# Reshaping a minibinder against a staphylococcal LytTR domain

Our target is an HTH LytTR-type domain-containing protein from Staphylococcus.

Target sequence: MKVNCYFNQDEEDERVEIYAKDASQKIKEIIACAEQDETLTTLTGKNQYQRVFQVPIEEVLQIKAENKKLYAWTSTQCLHISKPLYELEEILPHYFIRISKSEILNIRNIKYLSVGANGMIHITLTHGEATYSSRRYLKKLKARLKL

Starting binder: QSEPLRIIARKTKKVLKKMRAGKATEPMQKKAKFYKRQLAAQGLEAGTPEGKEVARLEKEIEEVLEKAKNQ

Here is the predicted structure of the unmutated complex.
Amino acid sequence: MKVNCYFNQDEEDERVEIYAKDASQKIKEIIACAEQDETLTTLTGKNQYQRVFQVPIEEVLQIKAENKKLYAWTSTQCLHISKPLYELEEILPHYFIRISKSEILNIRNIKYLSVGANGMIHITLTHGEATYSSRRYLKKLKARLKL
Amino acid sequence: QSEPLRIIARKTKKVLKKMRAGKATEPMQKKAKFYKRQLAAQGLEAGTPEGKEVARLEKEIEEVLEKAKNQ
Repeated sequence: MKVNCYFNQDEEDERVEIYAKDASQKIKEIIACAEQDETLTTLTGKNQYQRVFQVPIEEVLQIKAENKKLYAWTSTQCLHISKPLYELEEILPHYFIRISKSEILNIRNIKYLSVGANGMIHITLTHGEATYSSRRYLKKLKARLKL
Repeated sequence: QSEPLRIIARKTKKVLKKMRAGKATEPMQKKAKFYKRQLAAQGLEAGTPEGKEVARLEKEIEEVLEKAKNQ
């Protein structure tokens, strides 16, 4: 596959132009990667006053269910998220991973991991919270982290 | 009281209880600092019941963190 790259500091809009006879699986993957960045730069949620905020997605540390509602945590905010976890899992950037029925983590916020005797992965986050991956999500988590 | 604030307050009280019950570990101290930032970001008026509760919890966090620093 031939790739031509043109960089210009005055370029305001990034674009990808694809010239191909058909959309092969590799081309579909390139398209998905390009559309992923365009579709999710912020996460929308509501604060304690029901005001709507858009936070930069890279600032989100974890998304966790509490009493049947989802909350996204940043260093300073706890925001109610109306989208369900399965939808978030599909649209979030690749550095987010679902670790249980009730939780998605930003991989960049993981401080360290340990593998327990029962095969569960215990996860310590940079802000001092700890969690674990449930058994249903271990295979995907191990594959992502190359464990 | 809104649900995010109620969650923050509950988690704050939980970490305070643990730090008071024994030696405050480094993860406990980081968690306490994290919830202190969450409380400070609420922007509540000091005279309201919610503002008074937030201020009280922030002060309690400061006290347990200072005690841990001197150990």

Every structure and binding effect we will see is a computer prediction, not a measurement.

## The N-terminus, helix 2 and the loop beyond

We begin with S2G and E26M. The binder's Ser2 touches the target's Gln48 and hydrogen-bonds to its backbone, while Glu26 grazes the target's Lys111. In this variant, the predicted hold on the target is about the same. Neither new residue makes a steady contact, though the binder's Leu5 now meets Gln48. We keep the starting design.

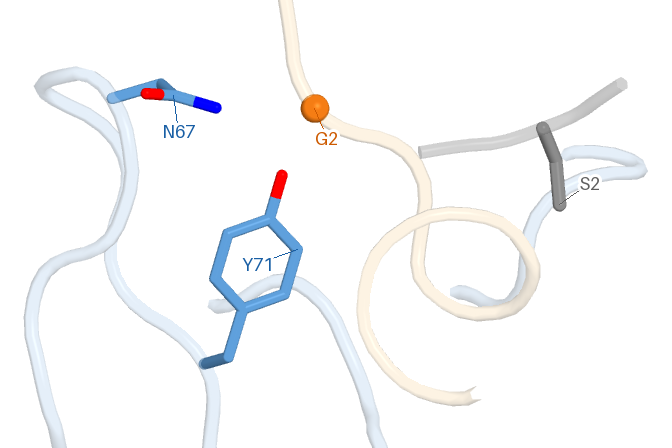
S2G near the target's Asn67 and Tyr71, with the old binder laid onto the new pose, the old side chain gray, the new residue orange and the target blue. The close-ups each come from a single predicted structure, whose polar contacts are dashed; the text goes by what most predictions agree on, which may be fewer bonds.

Next come K31H and E45R. Lys31, in helix 2, bonds backbone to backbone with the target's His127, rests against Gly128 and Glu129, and forms a salt bridge with the latter. Glu45 has no steady partner. The predicted affinity exceeds that of the starting design, so both replacements stay. His31 keeps the backbone bond and packing without the salt bridge, and Arg45 makes no lasting contact. These contacts don't explain the gain.

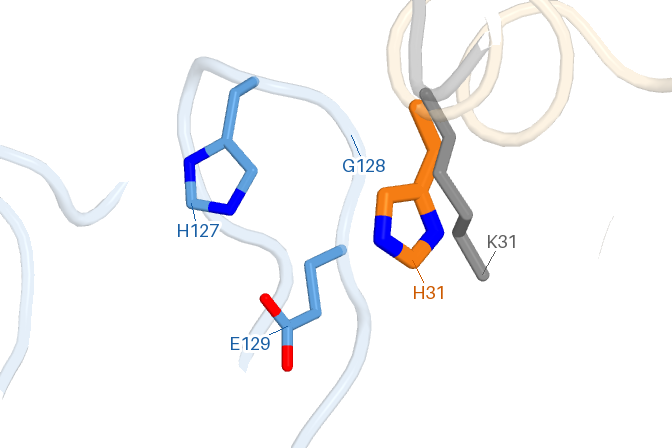
K31H beside the target's His127, Gly128 and Glu129.

Now take Q42M and R45P. Gln42, ending helix 2, hydrogen-bonds to the target's Gln48 and Tyr49, while Arg45 is unengaged. For this variant, modelled binding improves, and we carry both forward. Met42 lies against Gln48 and bonds to it through the backbone, and Pro45 brushes Tyr49. Nonpolar packing or a stiffer loop could be responsible.

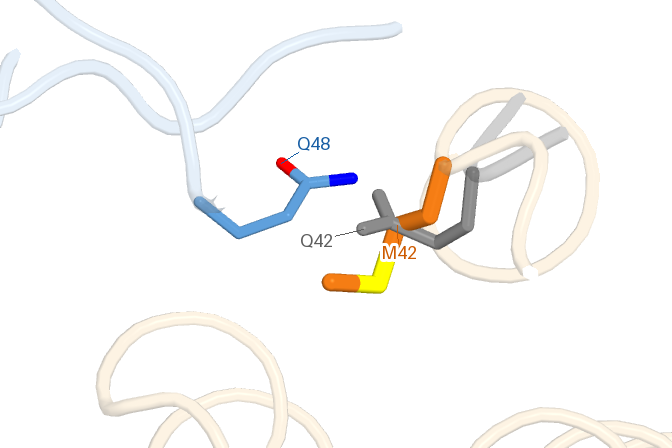
Q42M next to the target's Gln48.

## Helix 1 and the target's strands

Consider I7F with R10Y. Ile7 sits against the target's Glu66, Tyr71 and Trp73, and Arg10 forms a salt bridge with Glu66. Engineered into the best design so far, the pair greatly loosens predicted binding, and we drop it. The binder can no longer be placed reliably. The ring at 7 may be too bulky, and tyrosine cannot supply arginine's charge.

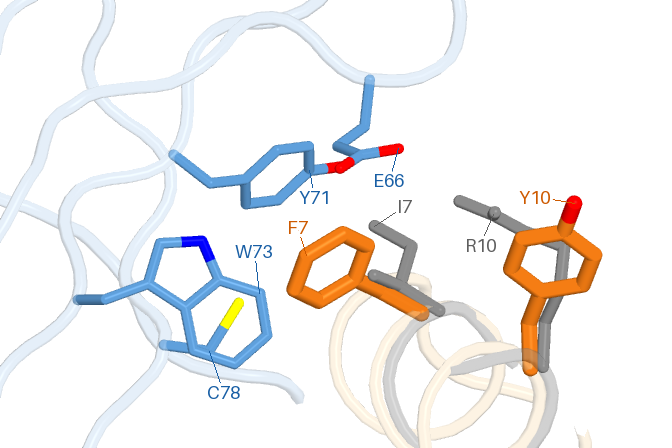
I7F and R10Y, laid onto the earlier design's pose, with the target's Glu66, Tyr71, Trp73 and Cys78.

What about I7Y with M42T? Ile7 has those same neighbors, and Met42 rests on the target's Gln48. Here the computed hold is far weaker, so neither stays. Tyr7 reaches the target's Cys78 as well, but the binder's Lys11 loses its salt bridge to Glu66. Thr42 still touches Gln48. I suspect the ring shifts helix 1, though threonine may share the blame.

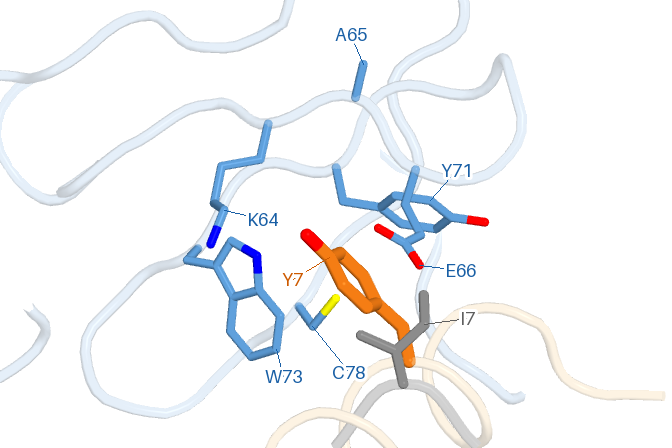
I7Y among the target's Lys64, Ala65, Glu66, Tyr71, Trp73 and Cys78.

We turn to P4Q and P27D. Pro4 touches the target's Gln48, and Pro27, in helix 2, skims its Tyr112, Thr124, His127 and Gly128. The predicted affinity exceeds that of the best design so far, and we adopt both. Gln4 hydrogen-bonds to the target backbone at Lys46 and Asn47 and lies against Gln48, Tyr71 and Cys78. Asp27 forms a salt bridge with the target's Lys111 and a hydrogen bond with Tyr112. Proline's side chain offers neither kind of bond, so either replacement could be helping.

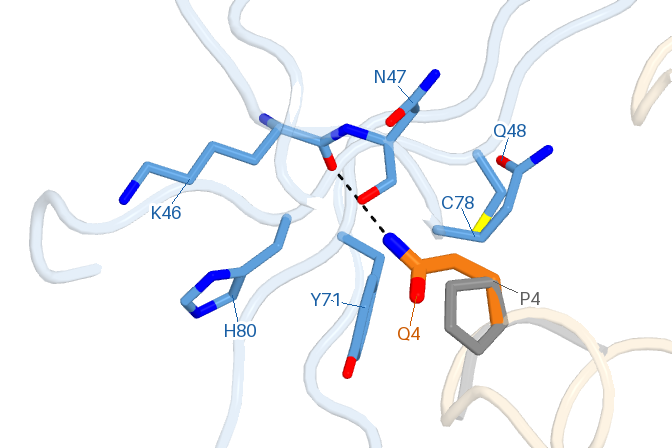
P4Q with the target's Lys46, Asn47, Gln48, Tyr71, Cys78 and His80.

Then we have I8F and L44R. Ile8 leans on the target's Trp73, and Leu44, in the loop, on its Tyr49. Modelled binding deteriorates sharply, and we discard the variant. Phe8 adds a contact with the target's Cys78, while Arg44 lets go of Tyr49. Crowding near Trp73 and the lost hydrophobic contact are both plausible causes.

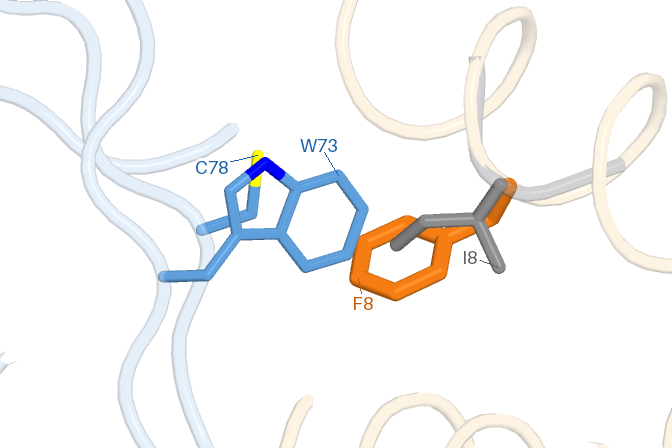
I8F beside the target's Trp73 and Cys78.

## Around the rim

Our next variant combines H31T and L44I. His31 lies along the target's His127 to Glu129, and Leu44 against its Tyr49. These replacements roughly preserve predicted binding, and we don't adopt them. Thr31 keeps the backbone bond to His127 and adds hydrogen bonds to the backbone of Gly128 and Glu129, while Ile44 only grazes Gln48 and Tyr49. Gains and losses may cancel.

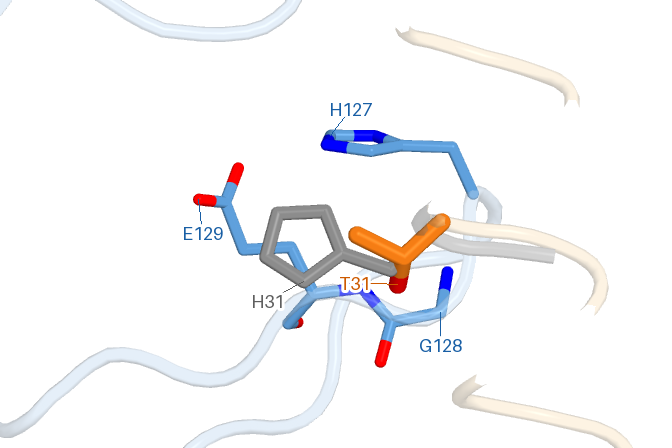
H31T alongside the target's His127, Gly128 and Glu129.

## The two helices and Trp73

Now E3M and I7N. Glu3 hydrogen-bonds to the target's Asn67, and Ile7 covers its Glu66, Tyr71 and Trp73. The expected hold is far weaker, and we leave both behind. No dependable bound arrangement emerges. A small polar amide probably suits that aromatic surface poorly, and methionine also gives up the carboxylate that met Asn67.

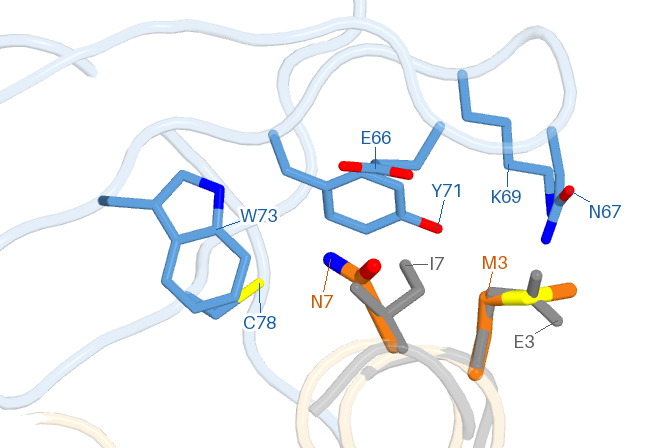
I7N and E3M, laid onto the earlier design's pose, with the target's Glu66, Asn67, Lys69, Tyr71, Trp73 and Cys78.

Compare S2F with I7L. Ser2 touches the target's Gln48, and Ile7 occupies the same patch as before. The predicted affinity about equals that of the best design so far, which we keep. Phe2 extends to the target's Tyr49, and Leu7 retains all of isoleucine's partners. Set beside phenylalanine, tyrosine and asparagine, this suggests that position 7 needs a medium-sized aliphatic side chain.

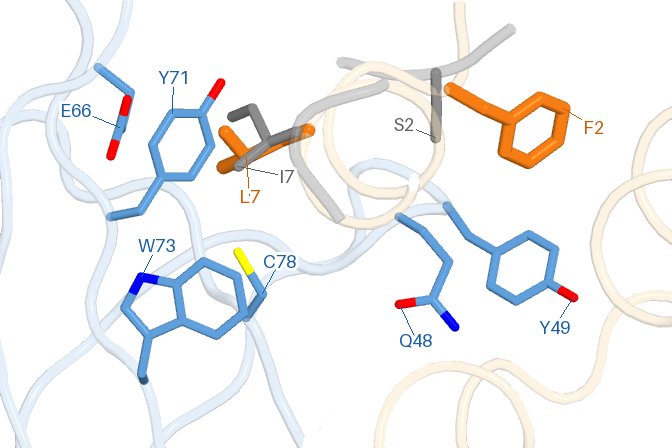
I7L and S2F with the target's Gln48, Tyr49, Glu66, Tyr71, Trp73 and Cys78.

Next, S2Y and F34H. Ser2 again starts at the target's Gln48, and Phe34, in helix 2, nestles among its Leu61, Trp73, Ser75 and His127. Computed binding deteriorates, so we pass on both. Tyr2 makes the same contacts as Phe2, but His34 loses Leu61 and Trp73. The smaller, more polar ring at 34 is the likelier cause.

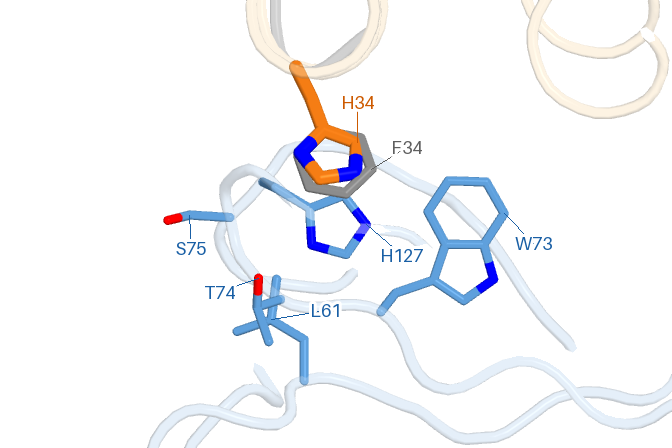
F34H with the target's Leu61, Trp73, Thr74, Ser75 and His127.

We move to H31R and Q38M. His31 follows the target's His127 to Glu129. Gln38 rests against the target's Trp73, Thr76 and Gln77, and hydrogen-bonds to the backbone of Thr74, Ser75 and Gln77. Together, the replacements loosen predicted binding, and we reject them. Arg31 keeps histidine's contacts and adds a bond to Gly128. Met38 still fits against the target, but its side chain cannot make those hydrogen bonds, which probably explains the loss.

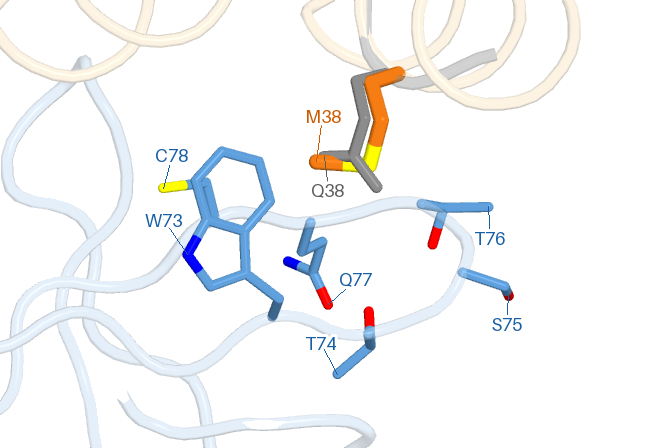
Q38M beside the target's stretch from Trp73 to Cys78.

## The Gln48 region and the loop after Trp73

Here are R37E and M42Y. Arg37 lightly touches the target's Ser75, and Met42 lies against its Gln48. The modelled hold is weaker, and neither is kept. Glu37 remains marginal. Tyr42 still meets Gln48, but its backbone bond moves to Tyr49. These small shifts don't tell us whether bulk or charge reversal is at fault.

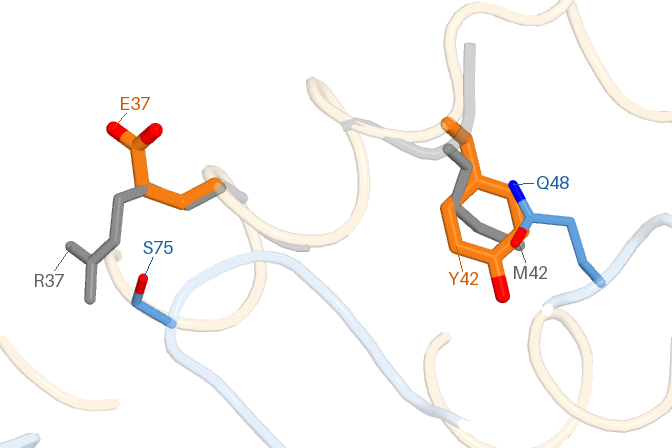
M42Y and R37E with the target's Gln48 and Ser75.

Take Q4I and K30T. Gln4 bonds to the target backbone at Lys46 and Asn47, and Lys30 sits near a like charge, the target's Lys111. The predicted affinity roughly matches that of the best design so far, which stands. Ile4 loses the hydrogen bonds but touches the target's Asn47, Gln48, Tyr71 and Cys78. Thr30 removes the like charge and meets His127 and Gly128, perhaps compensating.

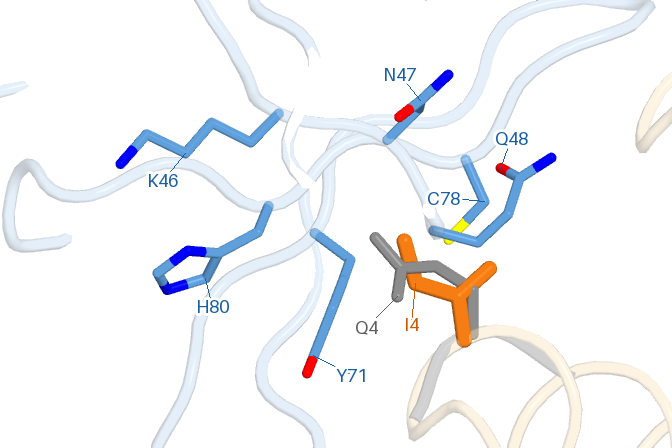
Q4I with the target's Lys46, Asn47, Gln48, Tyr71, Cys78 and His80.

Now S2G with E3Y. Ser2 touches the target's Gln48, and Glu3 bonds to its Asn67. Computed binding persists essentially unchanged, and we carry neither forward. Gly2 bonds backbone to backbone with Gln48, while Tyr3 just brushes the target's Lys69 and Tyr71. Glu3 looks dispensable, which points to I7N as the main problem in the E3M variant.

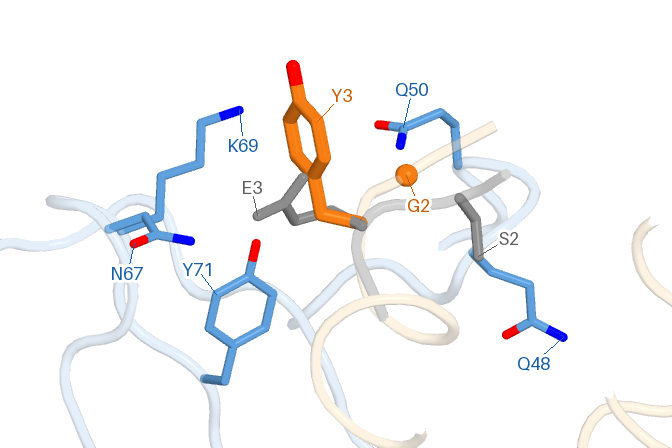
S2G and E3Y near the target's Gln48, Gln50, Asn67, Lys69 and Tyr71.

Consider Q38K with L44I. Gln38 bonds to the target backbone at Thr74, Ser75 and Gln77, and Leu44 rests on its Tyr49. The pair greatly loosens predicted binding, and we set it aside. Lys38 loses the bond to Gln77, and Ile44 has only a glancing contact with Tyr49. Since L44I was tolerated alongside H31T, suspicion falls on lysine. It brings a charge and only donates hydrogen bonds, whereas glutamine can also accept them.

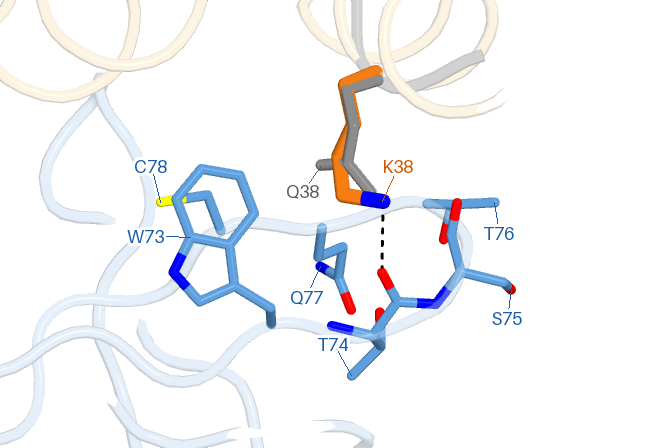
Q38K beside the target's stretch from Trp73 to Cys78.

## What this target wants

The best design overall carries P4Q, P27D, K31H, Q42M and E45P, the last reached by way of arginine. It is predicted to bind far better than the starting design, with a confidently modelled interface.

Final binder: QSEQLRIIARKTKKVLKKMRAGKATEDMQKHAKFYKRQLAAMGLPAGTPEGKEVARLEKEIEEVLEKAKNQ

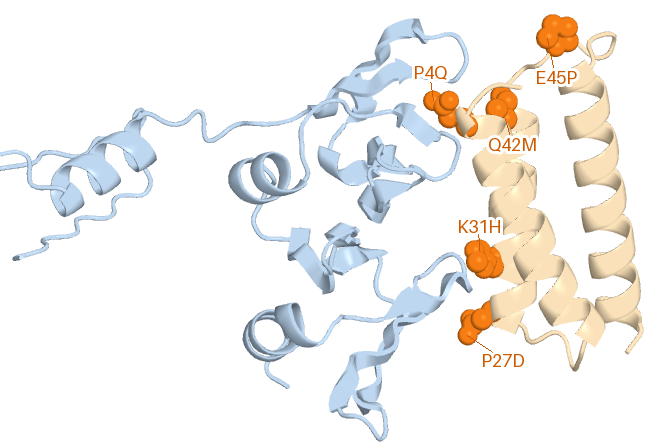
The final complex, with the target pale blue, the binder pale orange and side chains that differ from the start as orange spheres.

Because the replacements came in pairs, our lessons about single positions are inferences. The predictions favor a core built around the target's Trp73: isoleucine or leucine at binder position 7, isoleucine at 8, phenylalanine at 34, and glutamine at 38 to bond with the neighboring target backbone.

Around that core, they favor keeping Arg10 and Lys11 by the target's Glu66, Asp27 by its Lys111 and Tyr112, Met42 by its Gln48, and an aliphatic residue at 44 by its Tyr49. Position 4 accepts glutamine or isoleucine, position 31 keeps its backbone bond to the target's His127 with varied side chains, and positions 2 and 3 look permissive.

The predictions argue against aromatic rings at 7 or 8, a polar residue at 7, histidine at 34, methionine or lysine at 38, and arginine at 44.